The target is a gamma-glutamylcyclotransferase family protein.

Target sequence: MTTLFTYGTLKRGFQNHHRIFGGYDIKITPAWTYGKLYDLGYFPALTEGNNKVYGELIEFDNPEILNRVDYLEGFKGKNHPHNYYERRMVDVFVGDDTVTAWAYFLNKSKIIESDGELITSGVW

Starting nanobody, numbered sequentially along the chain: QVQLVESGGGLVQAGDSLRLSCAASGRDPSKLTTAWFRQAPGKEREFVAAIGALGGDTYYADSVRGRFTISKDNAKNTVNLRMNSLKSEDTAIYYCAAAAGPGWDVLLNPEFVDYWGQGTQVTVSS

The two are predicted to dock like this:
Amino acid sequence: MTTLFTYGTLKRGFQNHHRIFGGYDIKITPAWTYGKLYDLGYFPALTEGNNKVYGELIEFDNPEILNRVDYLEGFKGKNHPHNYYERRMVDVFVGDDTVTAWAYFLNKSKIIESDGELITSGVW
Amino acid sequence: QVQLVESGGGLVQAGDSLRLSCAASGRDPSKLTTAWFRQAPGKEREFVAAIGALGGDTYYADSVRGRFTISKDNAKNTVNLRMNSLKSEDTAIYYCAAAAGPGWDVLLNPEFVDYWGQGTQVTVSS
């Protein structure tokens, strides 16, 4: 069982959802986490912070799915020097419940380089 | 919807140089990771070169490294492929490809391409 919090192009209705999850058994639940959400134009980024960031919690058993998400996000392993995104476990909130899930984070310097714009609504 | 339009293809002789350009219709194409692919008759489409959306890092297939240069032209919002020392085996349809992902290595796998151009023919005669 793998649990992933999504806030961008992996959400239902966005271009990577079917590419990654199509044909697999998954469970999807609306959810949110603490952080700051930035618009990078064609995709968003998440940093640490105290805003609410809304998205979807996706649960699946097939380990190849997470490998494909890592490929998409440019995560090559914990603290790898060539990572684009870093994958971390975070608290995710579903109604009154809290679960731990994977989420992808981008460091602040890359957001600045791309002229990232804070999304105060928490919805990309 | 992003549309990618290639230009600069044509018929050239071995040893010549050629510049391909990829223009994106849509908002702020410099924020896309862009790559060139090529497909010769009877062959699979192959990766040529990529340039990342973040930081502008470049990556090249071994068959073109040192001869081809990918670059961005921010004034024209194009991604260009300068092809020097052309050989007959460079004959192919060249496709511009783009993804709304952060890194260049995602475009090494064409499955993850979000947008394809229609292609431009490059023919290298002896």

All structures and effects described here are computed predictions for the binding interface, not measurements.

## Design 1: G26Y

The binder's Gly26, in CDR1, has no lasting contact with the target. With G26Y installed, the binder is predicted to be about equivalent to the starting design, which remains the current lead. The tyrosine finds no partner either, although the binder's Lys31 gains a hydrogen bond to the backbone of target Ser114. The ring probably lies too far from the target to contribute.

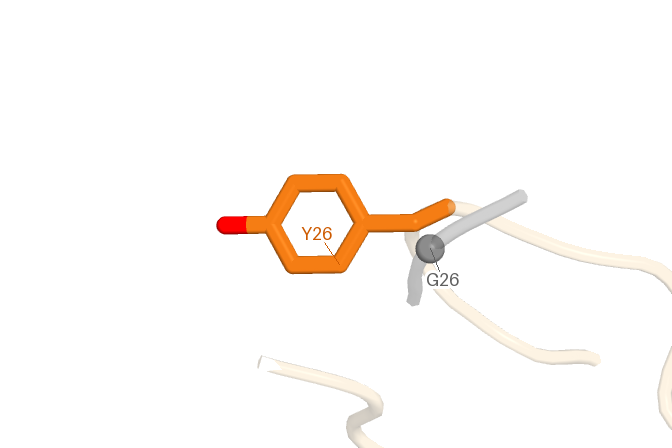
G26Y has no target residue near enough to draw; in the close-ups, old side chains are gray, new ones orange and target residues blue. Dashes in these pictures mark polar contacts in a single prediction; the text counts only contacts that most of the models share.

## Design 2: L54T, G55H and D114Y

In the binder's CDR2, Leu54 rests against target Tyr84 and Gly55 grazes target Glu113. In CDR3, Asp114 forms a salt bridge with target Arg19. The binder with all three swaps should bind far less avidly than the current lead. No reliable complex emerges from the prediction. Shrinking a hydrophobic side chain, crowding a glycine site and removing a charge could each be responsible.

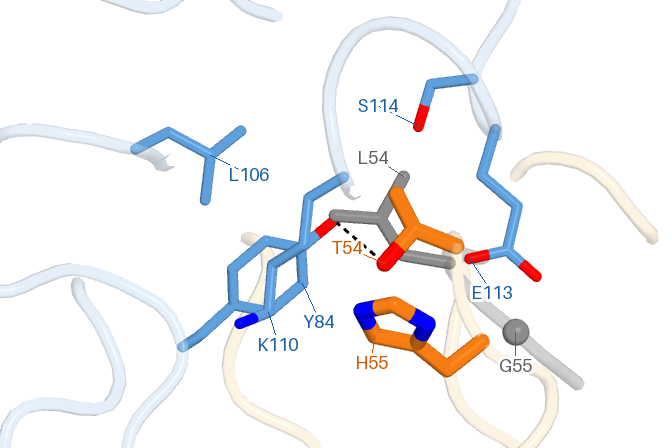
L54T and G55H are shown with target Tyr84, Leu106, Lys110, Glu113 and Ser114.

## Design 3: L32M

The binder's Leu32, in CDR1, lies against Tyr42 in a target loop. L32M appears to have essentially no effect on predicted binding, and it is not kept. Methionine meets the same ring, which suggests that either of these similarly sized nonpolar side chains can supply the contact.

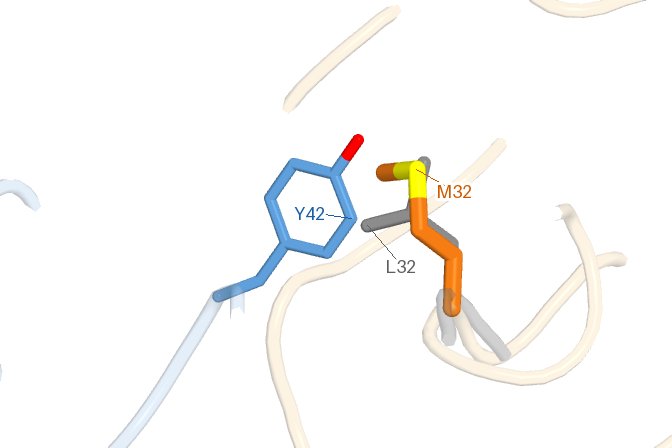
L32M is shown beside target Tyr42.

## Design 4: E111N

The binder's Glu111, in CDR3, makes a backbone hydrogen bond to target Arg19 and a salt bridge with target Arg68. E111N gives a much worse binder in the prediction. The model no longer settles on a bound arrangement. Asparagine is shorter and neutral, so one possible reading is that the starting design, with its particular set of contacts, depends on that salt bridge.

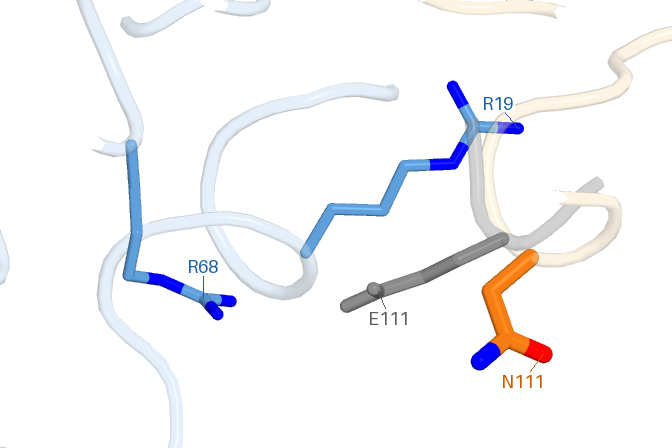
E111N is shown with target Arg19 and Arg68.

## Design 5: G52S

The binder's Gly52, in CDR2, makes no consistent contact with the target. With G52S installed, the binder is expected to prove far superior, and it becomes the current lead. Serine nestles against target Tyr84 and hydrogen-bonds to it. A small polar side chain seems to fill space that glycine leaves empty, while suiting a tyrosine that offers both a ring and a hydroxyl group.

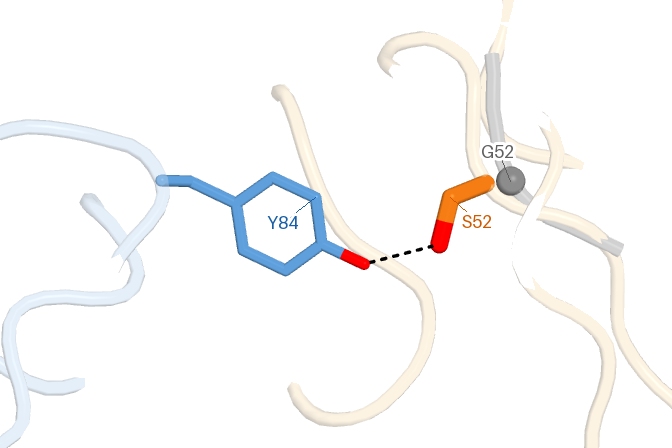
G52S is shown next to target Tyr84.

## Design 6: D105E

The binder's Asp105, in CDR3, forms a salt bridge with target Lys76 and a backbone hydrogen bond to target Tyr71. The binder with D105E should bind much less avidly than the current lead, so aspartate stays. Glutamate retains both interactions and also leans on Tyr71. In CDR2, however, Ser52 loses its hold on target Tyr84, and Ala53 parts from target Phe43. The extra methylene may shift how the nanobody sits, showing how a swap that preserves local chemistry can disturb contacts elsewhere.

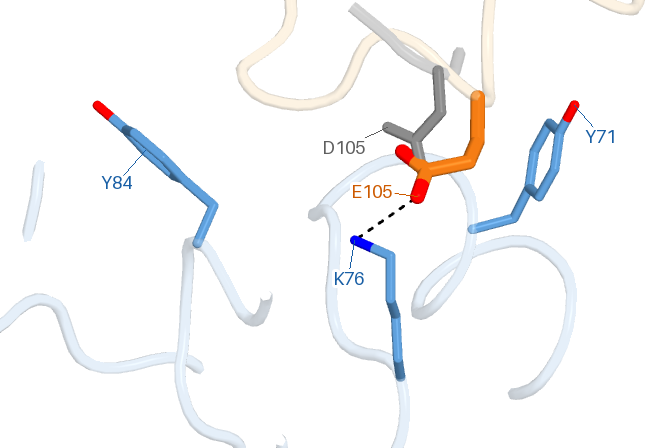
D105E is shown with target Tyr71, Lys76 and Tyr84.

## Design 7: R27T, N109P and D114Q

The binder's Arg27, in CDR1, lies against target Tyr42. In CDR3, Asn109 touches target Tyr71 and Asp114 pairs with target Arg19. Together, the swaps appear to impair predicted binding severely, and none is kept. There is no dependable model of the complex to inspect. Threonine has less reach than arginine, proline constrains the backbone, and glutamine cannot form a salt bridge, but their effects cannot be separated.

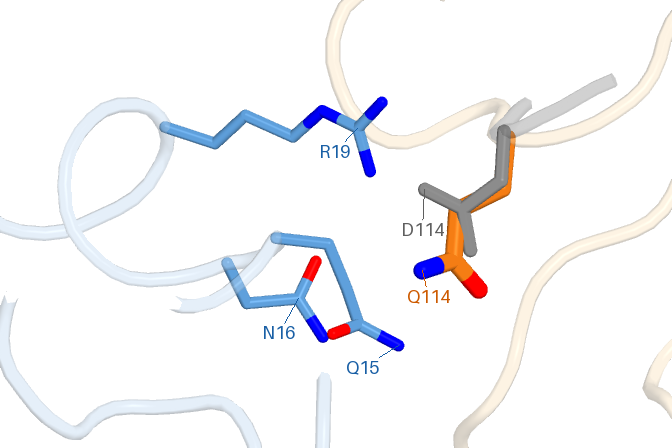
D114Q is shown with target Gln15, Asn16 and Arg19.

## Design 8: G101T, G103N and F112Y

All three swaps fall in the binder's CDR3. Gly101 only brushes target Phe43, Gly103 only brushes target Tyr84, and Phe112 sits against target Arg19 and Tyr71. The combination gives a better binder in the prediction and becomes the current lead, with Ser52 retained.

Thr101 touches target Leu72 and hydrogen-bonds to its backbone. Asn103 hydrogen-bonds to the backbone of target Tyr71 and fits against target Gly74 and Tyr84. Tyr112 keeps the phenylalanine's partners and adds target Ile20 and Leu72. Meanwhile, the binder's Tyr59 replaces Ser52 and Asp57 as the hydrogen-bond partner of target Tyr84, and its Leu54 leaves target Phe43.

Compact polar side chains plausibly suit the backbone exposed near the end of the target helix, and replacing glycines may steady the loop. No single swap can be given the credit.

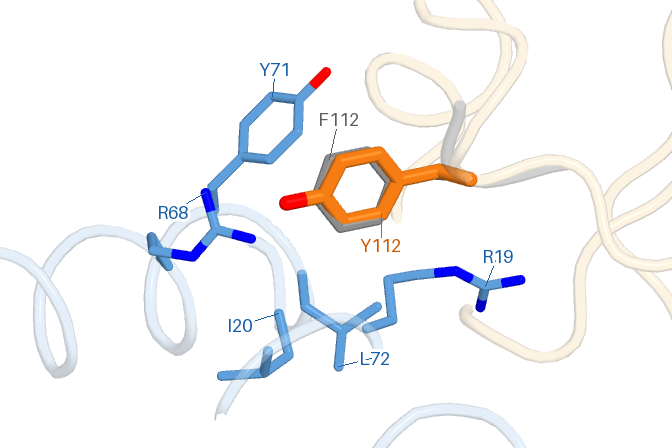
F112Y is shown among target Arg19, Ile20, Arg68, Tyr71 and Leu72.

## Design 9: D28N

The binder's Asp28, in CDR1, makes only glancing contact with target Tyr42. With D28N installed, the binder is predicted to be far inferior, so the current lead stands. Asparagine is just as marginal a contact, but other binder residues rearrange. Arg27 trades its packing against target Tyr42 for a backbone hydrogen bond, Leu54 reaches target Glu113, and Ser52 and Ala53 lose target Tyr84 and Phe43, respectively. Aspartate may help position CDR1, although its own contacts do not explain the effect.

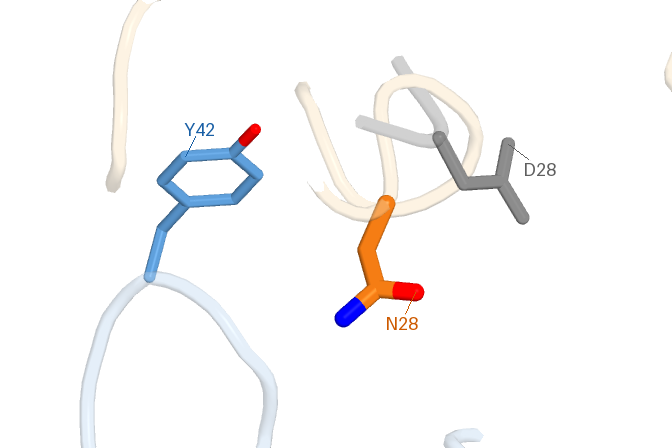
D28N is shown near target Tyr42.

## Design 10: E111D

In the current lead, the binder's Glu111 makes a backbone hydrogen bond to target Arg19 but no longer bridges to target Arg68. The binder with E111D should bind about as avidly as the current lead, and glutamate is retained. Aspartate makes the same hydrogen bond. Because that bond uses the main chain, side-chain length probably matters little here.

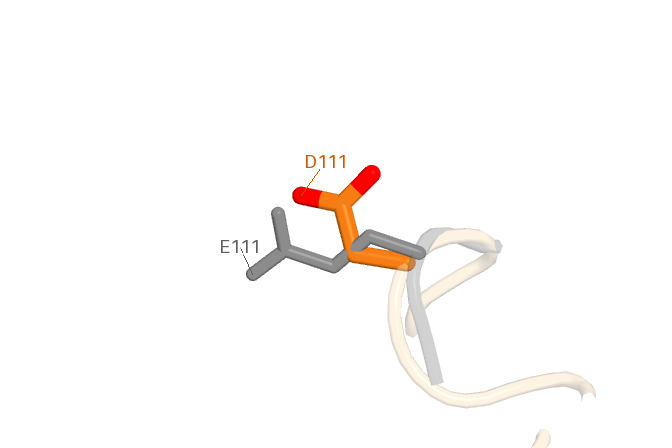
E111D is shown alone, with no target residue close enough to draw.

## Design 11: N103F

The binder's Asn103 hydrogen-bonds to the backbone of target Tyr71 and lies against target Gly74 and Tyr84. N103F appears to impair predicted binding greatly and is dropped. Phenylalanine touches target Glu73, Gly74 and Tyr84 but cannot make the hydrogen bond. The binder's Arg27 gains a backbone hydrogen bond to target Tyr42, while Ser52, Ala53 and Leu54 lose contact with target Tyr84, Phe43 and Leu106, respectively. The bulky ring probably displaces CDR2 as well as removing a polar anchor.

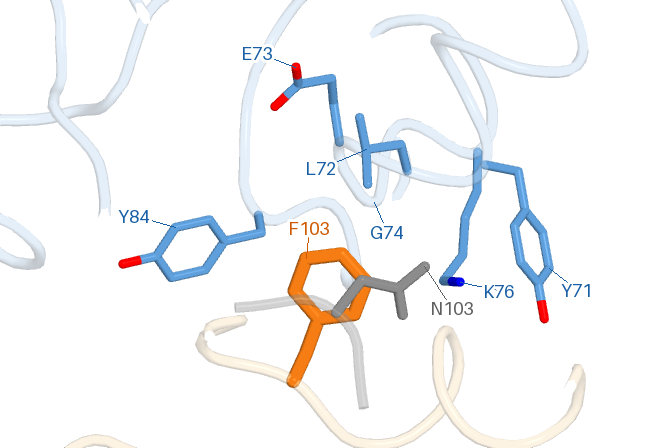
N103F is shown with target Tyr71, Leu72, Glu73, Gly74, Lys76 and Tyr84.

## Design 12: L32K, T101S and D114Q

The binder's Leu32 rests on target Tyr42, its Thr101 touches and hydrogen-bonds to target Leu72, and its Asp114 pairs with target Arg19. These swaps together give a much worse predicted binder and are discarded. The prediction cannot place the nanobody with confidence. Possible causes are a new charge at a nonpolar contact, the loss of threonine's methyl group, and the missing salt bridge.

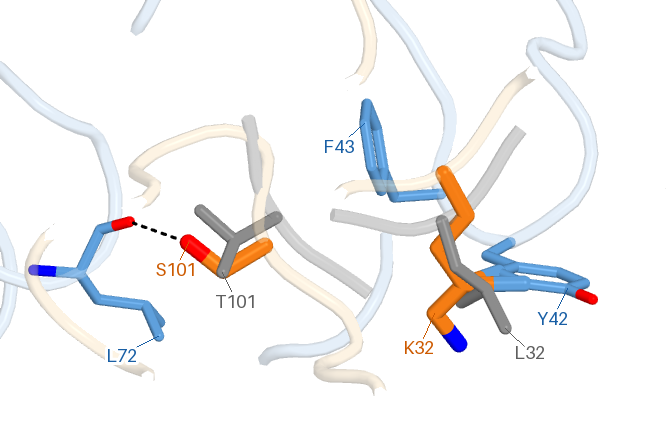
T101S and L32K are shown with target Tyr42, Phe43 and Leu72.

## Design 13: D28Y, D57E and N103K

The binder's Asp28 skims target Tyr42, its Asp57 in CDR2 skims target Tyr84, and its Asn103 hydrogen-bonds to the backbone of target Tyr71. With these swaps installed, the binder is expected to prove far inferior, leaving the current lead in place.

Tyr28 now lies against target Gly41 and Tyr42, while Glu57 has no stable partner. Lys103 still touches target Tyr84, but its hydrogen bond goes to the backbone of target His82. The binder's Lys31 and Val106 gain hydrogen bonds, yet Arg27, Ser52 and Ala53 lose their packing against target Tyr42, Tyr84 and Phe43, respectively. The new contacts seem to come at the expense of the overall fit, though no one swap can be blamed.

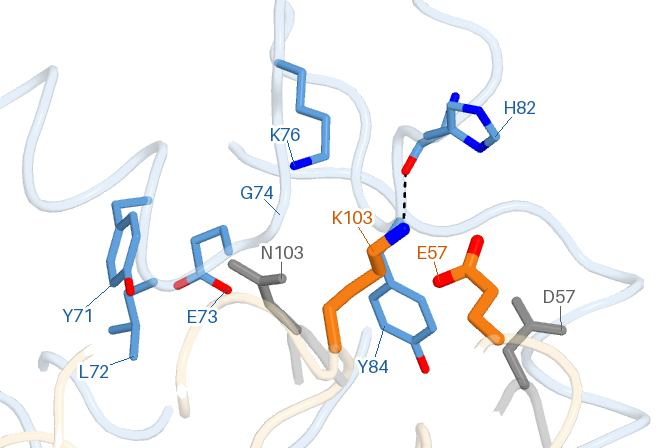
N103K and D57E are shown with target residues including Tyr71, Gly74, His82 and Tyr84.

## Design 14: E111Y

The binder's Glu111 engages target Arg19 through a backbone hydrogen bond. The binder with E111Y should bind roughly as avidly as the current lead, which is unchanged. Tyrosine keeps the bond and also lies against Arg19. The binder's Asp114 gains packing and a hydrogen bond with target Gln15, while Tyr112 loses target Ile20 and Leu72. These changes may cancel, and the current lead apparently needs no charge at position 111.

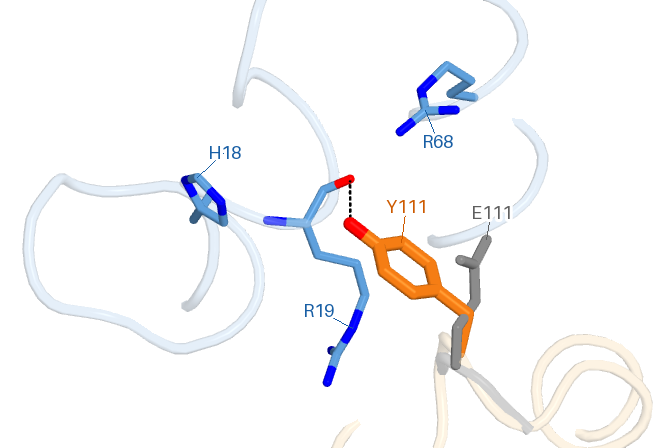
E111Y is shown with target His18, Arg19 and Arg68.

## Design 15: T101G, N103F and L107F

In the binder's CDR3, Thr101 and Asn103 hydrogen-bond to the backbones of target Leu72 and Tyr71, respectively, while Leu107 has no regular partner. The swaps appear to impair predicted binding severely and are not adopted. No trustworthy bound structure results. N103F is already unfavorable alone, and losing the threonine's hydrogen bond may compound it. The part played by L107F is unknown.

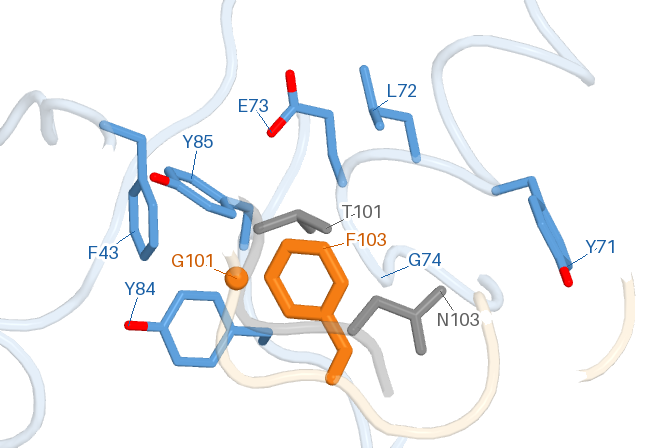
N103F and T101G are shown with target residues including Phe43, Tyr71, Leu72 and Tyr84.

## Design 16: D28N, L32I and P102V

The binder's Asp28 grazes target Tyr42, and its Leu32 rests on the same ring. Pro102, in CDR3, sits among target Phe43, Tyr84 and Tyr85. This combination gives a much worse binder in the prediction and is set aside. Ile32 and Val102 keep their predecessors' partners, and Asn28 gains a backbone hydrogen bond to target Tyr42. However, the binder's Thr101 no longer packs against target Leu72, nor Asn103 against target Tyr84. Proline may hold those neighbors in place, but D28N alone is costly enough to leave this uncertain.

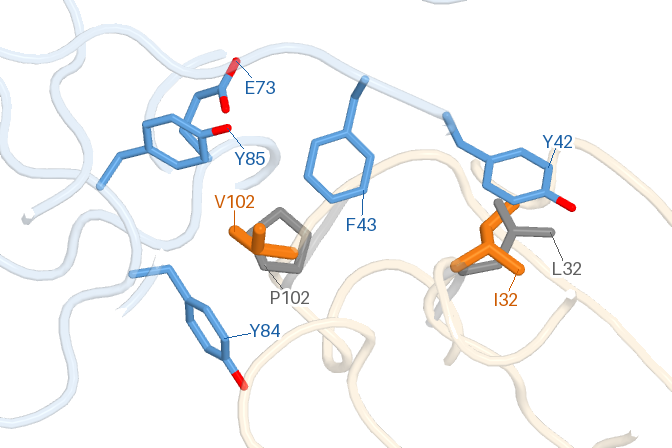
P102V and L32I are shown with target Tyr42, Phe43, Glu73, Tyr84 and Tyr85.

## What the predictions favor

The best design is Design 8, which carries G52S, G101T, G103N and F112Y. Its interface is modelled with confidence, and it is predicted to bind far better than the starting nanobody.

Final sequence: QVQLVESGGGLVQAGDSLRLSCAASGRDPSKLTTAWFRQAPGKEREFVAAISALGGDTYYADSVRGRFTISKDNAKNTVNLRMNSLKSEDTAIYYCAAAATPNWDVLLNPEYVDYWGQGTQVTVSS

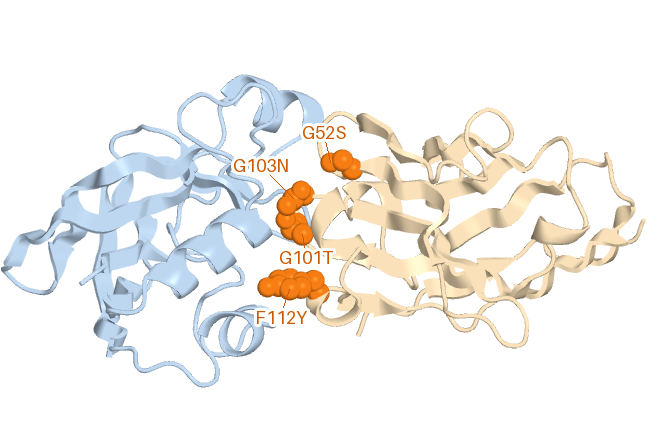
The final complex shows the target in pale blue and the binder in pale orange, with side chains that differ from the start as orange spheres.

The predictions favor a binder that covers the target's aromatic loop residues and engages the adjacent helices. Target Tyr42 takes nonpolar contact from binder position 32, where leucine and methionine serve about equally. Target Tyr84 favors the small serine at binder position 52, the clearest gain from a single swap, and joins Phe43 and Tyr85 in cradling the binder's Pro102.

Around target Tyr71 and Leu72, the favored combination is compact hydrogen-bonding side chains at binder positions 101 and 103, with tyrosine at 112 extending to target Arg19 and Ile20. Aspartates at binder positions 105 and 114 pair with target Lys76 and Arg19. Every design that replaces Asp114 fares badly, although always alongside other swaps.

The predictions argue against a bulky ring at binder position 103, a longer acid at 105, and replacing Asp28 despite its slight contact. Position 26 accepts tyrosine without benefit. Position 111 accepts aspartate or tyrosine in the final design, although asparagine is poorly tolerated in the starting one. Above all, the predictions disfavor swaps that gain a local contact while pulling the binder's CDR2 away from target Phe43 and Tyr84.